The target is an activator of HSP90 ATPase from Micromonosporaceae, possibly a single domain of the protein. Its site combines an exposed strand edge, a neighboring helix and a hydrophobic patch bordered by loops.

Target sequence: MTDEEMTFRELDIVRVFEAPRELLWRAWTDPNQICKWWGPAGMHTPRSSVEIDLRPGGTFRVTMVADADGTEYPSDMRFTRLEEPSLLEFEWDGQRGLGAGKSTITFVDLGDGRTEMTNHYAGYLTDMIQSFMVVGSNQQFDKLGKFLTPGSGRPDR

Starting minibinder: MERRERLKELEEKLEPHFKKAKEYEKRQFEENTEYDEKDRESKAKGEKGKHVRYVSPDPDDVPEEFNEIFAVAFPYFFEFLELEYEPKKKR

Computed backbone of the complex, before any changes:
Amino acid sequence: MTDEEMTFRELDIVRVFEAPRELLWRAWTDPNQICKWWGPAGMHTPRSSVEIDLRPGGTFRVTMVADADGTEYPSDMRFTRLEEPSLLEFEWDGQRGLGAGKSTITFVDLGDGRTEMTNHYAGYLTDMIQSFMVVGSNQQFDKLGKFLTPGSGRPDR
Amino acid sequence: MERRERLKELEEKLEPHFKKAKEYEKRQFEENTEYDEKDRESKAKGEKGKHVRYVSPDPDDVPEEFNEIFAVAFPYFFEFLELEYEPKKKR
């Protein structure tokens, strides 16, 4: 488990949202929006920690803060490709024990007001990091879904 | 506490959460392996190497016990990563 060497891996995490691509694009790229949903359950992201310079090679920085004790977990990334509203790509170097990697986020219009978002991750992982990343990513995207459709109090939910 | 001793302590603290995270990952993959075979086939033709595809579950279908995995493990996880994989600072 914990003495495992990192190996190169690719993952897709796919989720359908009840929102058009343009809302998802803004949720990812507007510093005032991404801070509302970034990070797994038990974490929050202060607006003041978000730095987005939305261009190829531009800065993508966020800091997650643990709700329980205030410990800070900064992420220092950079954009590589941007094709609004369909593709957002960013990368990071290995830092604080995490391996280097790249995420390519695609947004595909399903034609009925919904969007299929794919987070394609390519990078260096152990089995443990991969398992926690899958859990954390899904929790983060649950928060994104709630952010996009706040108070979804329809009787059939 | 010595690095080696702390790593062992962190391993012990992380092990039950890692087991839960592996179970969550496996359930998600197995439950969603049939997701959109057409899209998977199209991507596979353009991609090289191995990759794994997960379709995110409906949060209402996720057992409650999985909601706390990362929140509880998170501080131990990142301390372990820094201690095990980060180069040591100069003295």

The binder pairs its strand with target E10 to V14, while its first and third helices gather around target M128 and F132. All structures and binding outcomes here are computer predictions, not measurements. Each variant alters the current lead, initially the starting design, and is compared with it.

Q: Could Y35P give the binder a tighter predicted hold on the target?

A: No, the modelled hold stays similar. Neither tyrosine nor proline at this loop position touches the target steadily, which may be why a rigid residue is tolerated.

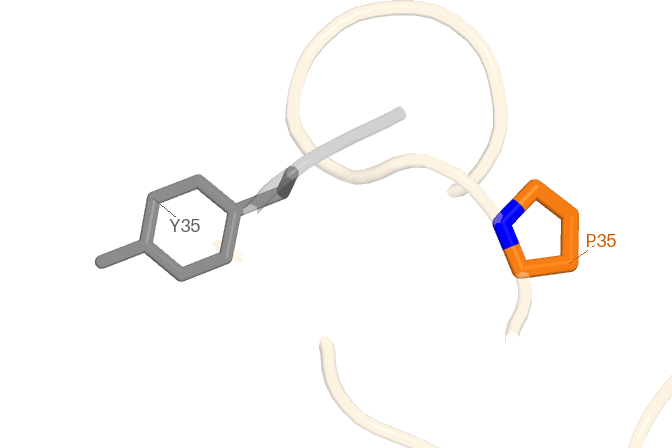
Y35P, with the old binder overlaid on the new pose and no target residue in range; close-ups show old side chains gray, new ones orange and target residues blue. Throughout, dashed lines are the polar contacts of just the one model drawn; the discussion ignores those that don't recur across predictions.

Q: Is predicted binding diminished in the L14E variant?

A: Yes, it is predicted to fall sharply. In the first helix, leucine rests against target M128 and F132, whereas glutamate makes no lasting contact. Binder H17 and F18 also lose packing in this area. A charge probably suits this greasy surface poorly.

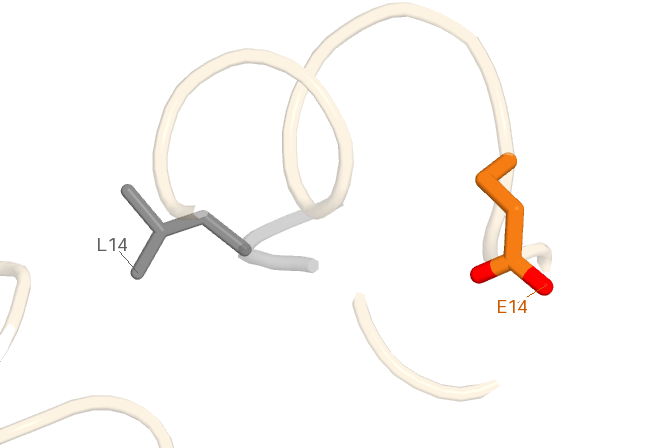
L14E, with the old binder overlaid on the new pose and no target residue in range.

Q: Does F80D compromise modelled binding relative to the current lead?

A: Yes, severely, by this prediction. The phenylalanine, in the third helix, packs against target T2 and M128. The aspartate variant cannot be placed reliably, so its contacts are unknown, but a small charged group is plausibly a poor substitute for a hydrophobic ring.

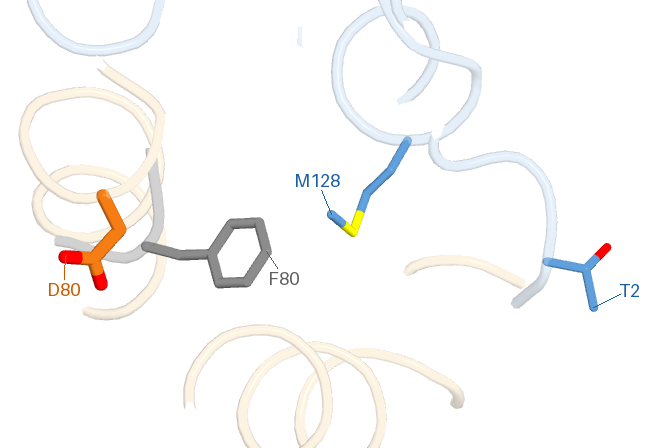
F80D with target T2 and M128.

Q: Is the K22S variant expected to be a stronger or weaker binder?

A: Neither; it is predicted to be about on par. Lysine and serine both just graze target S131 from the first helix, suggesting little depends on this side chain.

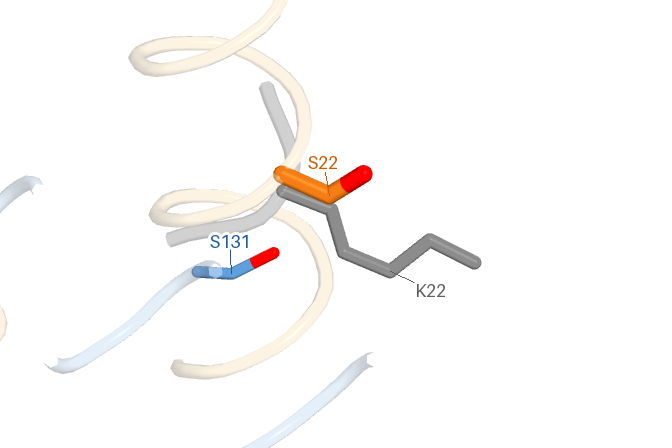
K22S with target S131.

Q: What is the best estimate of whether N67V strengthens, weakens or preserves binding?

A: It preserves it, by this estimate. This third-helix position gives up a backbone hydrogen bond to target Q139 and gains packing against target A41. The changes may roughly cancel.

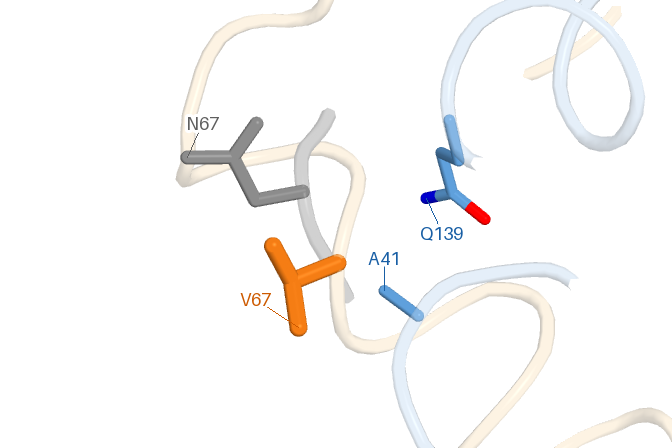
N67V with target A41 and Q139.

Q: Could F78Y tighten the binder's modelled hold?

A: No, the predicted hold is much the same. Either ring reaches from the third helix to target Y73 and L98, and the added hydroxyl finds no hydrogen-bond partner on the target.

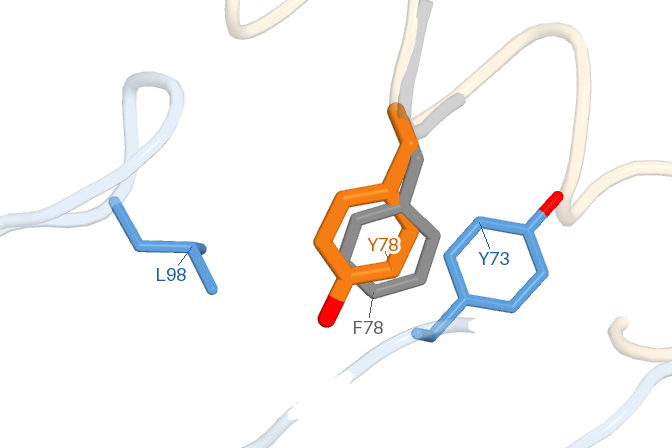
F78Y with target Y73 and L98.

Q: Is computed binding diminished in the E47T variant?

A: No, it is predicted to be undiminished. This loop residue has no steady target contact before or after, so its charge seems dispensable.

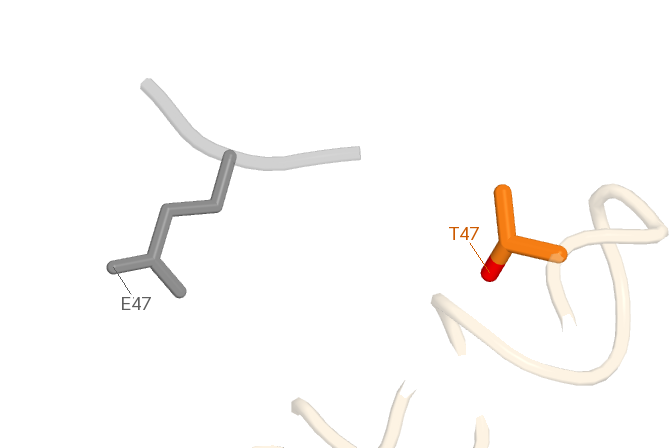
E47T, with the old binder overlaid on the new pose and no target residue in range.

Q: Does S56Y compromise predicted binding?

A: No, it is a predicted improvement and becomes the current lead. On the binder's strand, serine already pairs with the backbone of target V14, touches R15 and hydrogen-bonds to N138. Tyrosine keeps these contacts, apart from an additional hydrogen bond to V14, and adds packing against target I13 and N138. The larger ring likely fills space between the target's strand and helix. Nearby, binder K50 gains backbone pairing with target E10, and binder R53 forms a salt bridge with target D12.

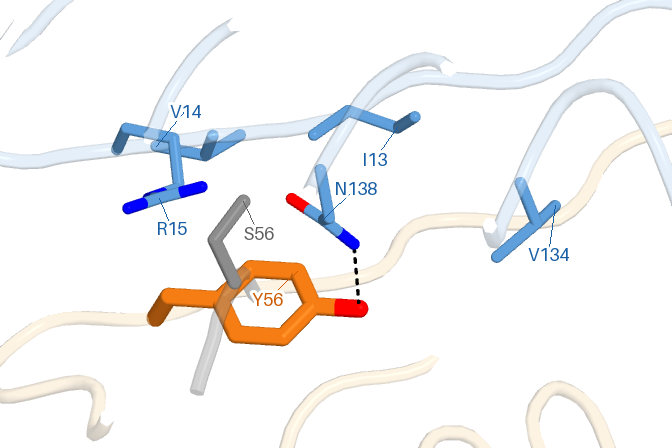
S56Y with target I13, V14, R15, V134 and N138.

Q: Is the F70M variant predicted to be stronger or weaker than the current lead?

A: Weaker, in the model. From the third helix, phenylalanine covers target P40, F132, V135 and G136. Methionine keeps the first three but exchanges G136 for Q139, and binder D61 loses its salt bridge to target K146. A flexible chain may fill this space less well than a flat ring.

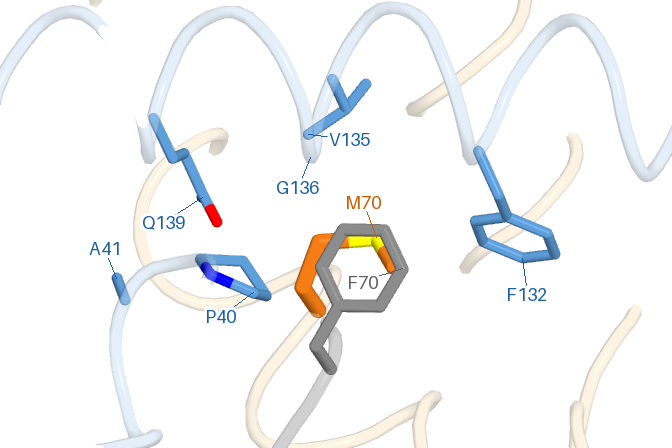
F70M with target P40, A41, F132, V135, G136 and Q139.

Q: Is Y24E estimated to strengthen, weaken or preserve binding?

A: It weakens it, by this estimate. This first-helix tyrosine lies on target V134 and V135 and hydrogen-bonds to N138. Glutamate retains only V135, apparently unable to supply both a nonpolar face and a well-placed polar tip.

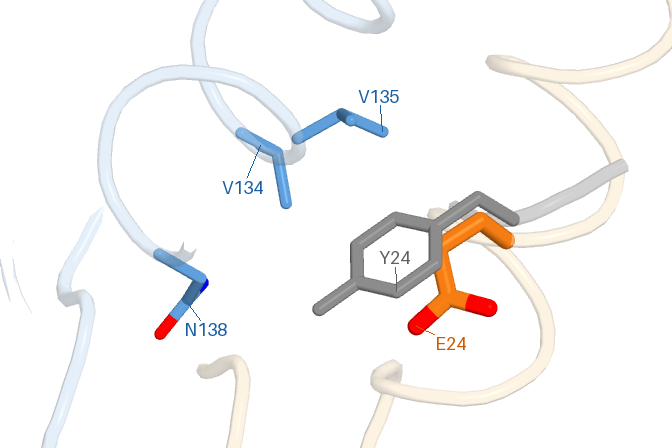
Y24E with target V134, V135 and N138.

Q: Could Y54F give the binder a tighter computed hold?

A: Yes, a tighter hold is predicted, and the current lead now carries Y54F/S56Y. This strand residue keeps its backbone pairing with target D12 and V14 and its packing on V134, while gaining contact with target L11. In the previous lead, the tyrosine hydroxyl has no hydrogen bond to the target, so removing it probably costs little and lets the ring settle among nonpolar neighbors.

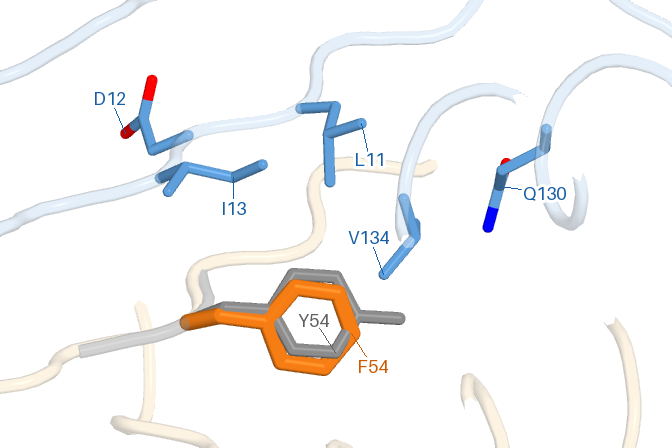
Y54F with target L11, D12, I13, Q130 and V134.

Q: With Y54F in place, is modelled binding diminished by F70M?

A: Yes, it is predicted to be diminished. Methionine holds on to target P40 and G136 but loses F132 and V135. In both backgrounds, it covers only part of the surface that the ring spans.

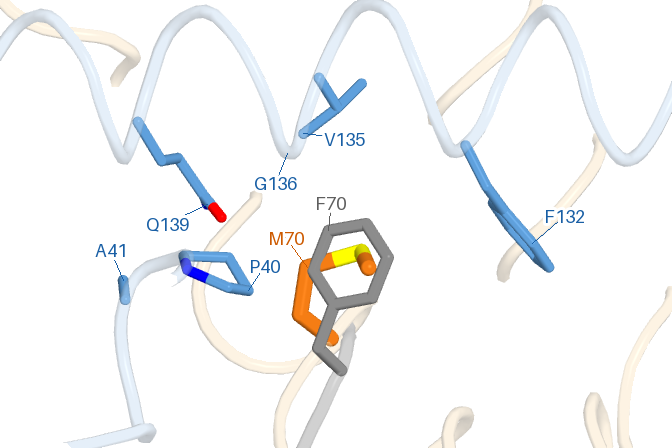
F70M in the Y54F/S56Y background, with target P40, A41, F132, V135, G136 and Q139.

Q: Does K38S compromise expected binding?

A: No, it matches the current lead in the prediction. Neither residue at this second-helix position engages the target consistently, so there is little to lose.

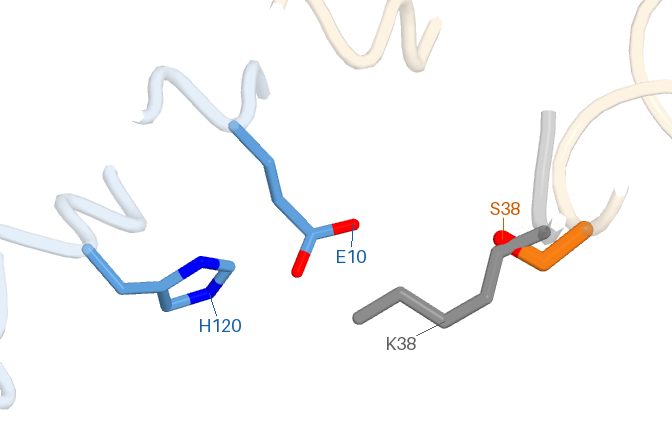
K38S with target E10 and H120.

Q: Is the E68R variant modelled as a stronger or weaker binder?

A: Much weaker, as modelled. Neither side chain at this third-helix position contacts the target steadily, so local contacts do not explain the result. Farther away, binder E11 loses its hydrogen bonds to target T2, and binder A21 loses contact with target F132. The charge reversal may act indirectly.

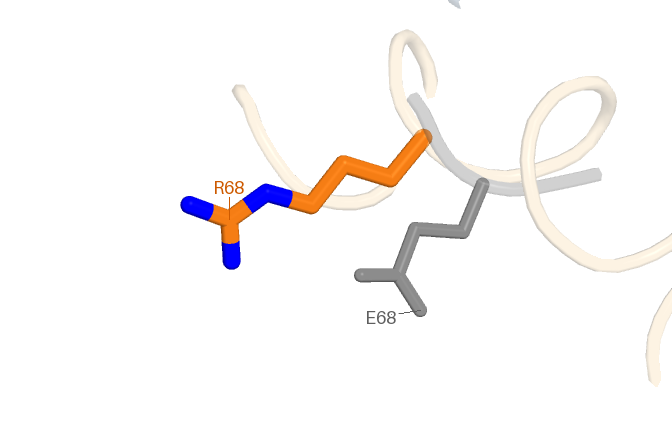
E68R, with no target residue close enough to be drawn.

Q: By the best estimate, does E82Q strengthen, weaken or preserve binding?

A: It is estimated to preserve it. Glutamine still packs against target R96 from the third helix but cannot form glutamate's salt bridge with it. That ion pair seems to add little, perhaps because water competes for it.

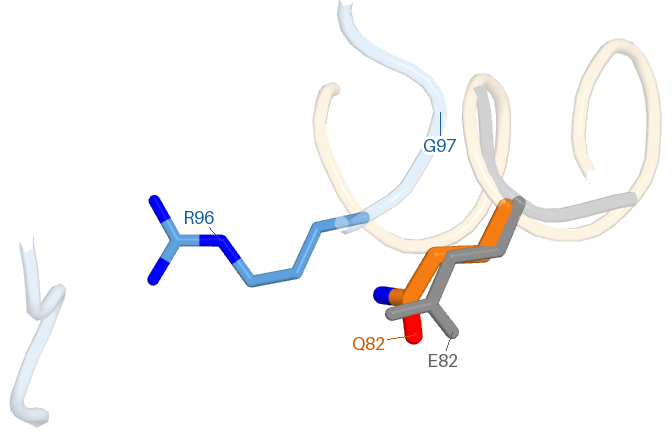
E82Q with target R96 and G97.

Q: Could F70K tighten the predicted hold on the target?

A: No, the modelled hold is far looser. Lysine abandons target P40, F132, V135 and G136, touching A41 and Q139 instead. It lacks the ring, as methionine does, and also brings a charge to a nonpolar site, which may explain the larger penalty.

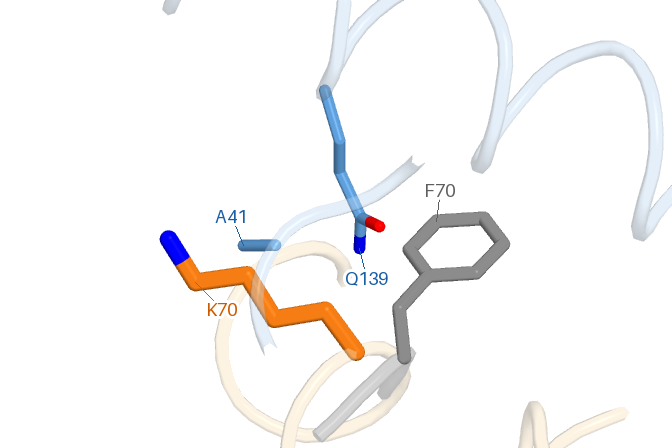
F70K with target A41 and Q139, the old binder overlaid on the new pose.

Q: Is predicted binding diminished in the N67D variant?

A: No, it is computed to be undiminished. Aspartate keeps asparagine's contact with target A41 and adds a salt bridge to target R157, without evident benefit. Together with N67V, this suggests a tolerant position.

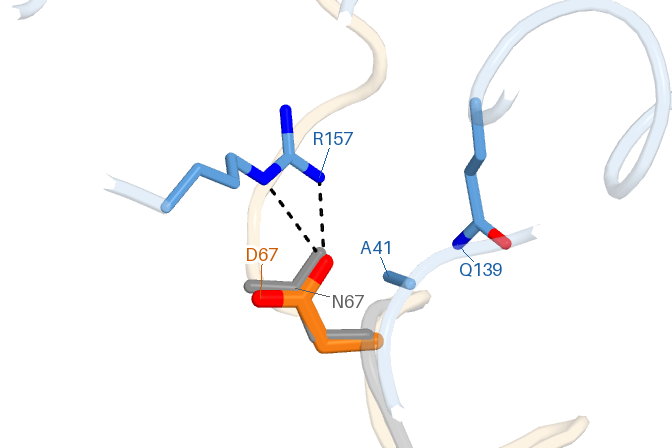
N67D with target A41, Q139 and R157.

The best design overall is Y54F/S56Y, which has a confidently modelled interface and is predicted to bind better than the starting design.

Final sequence: MERRERLKELEEKLEPHFKKAKEYEKRQFEENTEYDEKDRESKAKGEKGKHVRFVYPDPDDVPEEFNEIFAVAFPYFFEFLELEYEPKKKR

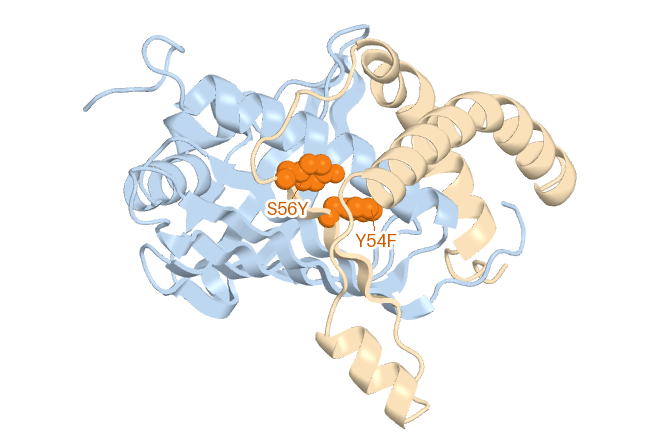
The final complex, with the target pale blue, the binder pale orange and the side chains that differ from the start as orange spheres.

The predictions favor a binder strand paired along the target's exposed edge and carrying two aromatic rings: phenylalanine at 54 against target L11 and V134, and tyrosine at 56 against target I13, R15 and N138. On the helices, they favor hydrophobic L14 and F80 near the target's N-terminus and M128, F70 across target P40, F132, V135 and G136, and Y24 for combined packing and hydrogen bonding. Binder F18, F74, F77 and L81 also line the interface, though they are untested, and position 78 accepts phenylalanine or tyrosine.

The predictions argue against the charged replacements tried at binder positions 14, 24, 70 and 80, methionine at 70, and arginine at 68. Positions 22, 35, 38, 47, 67 and 82 tolerate the changes tried. Here, close packing of nonpolar surfaces appears to matter more than the salt bridges to target R96 or R157.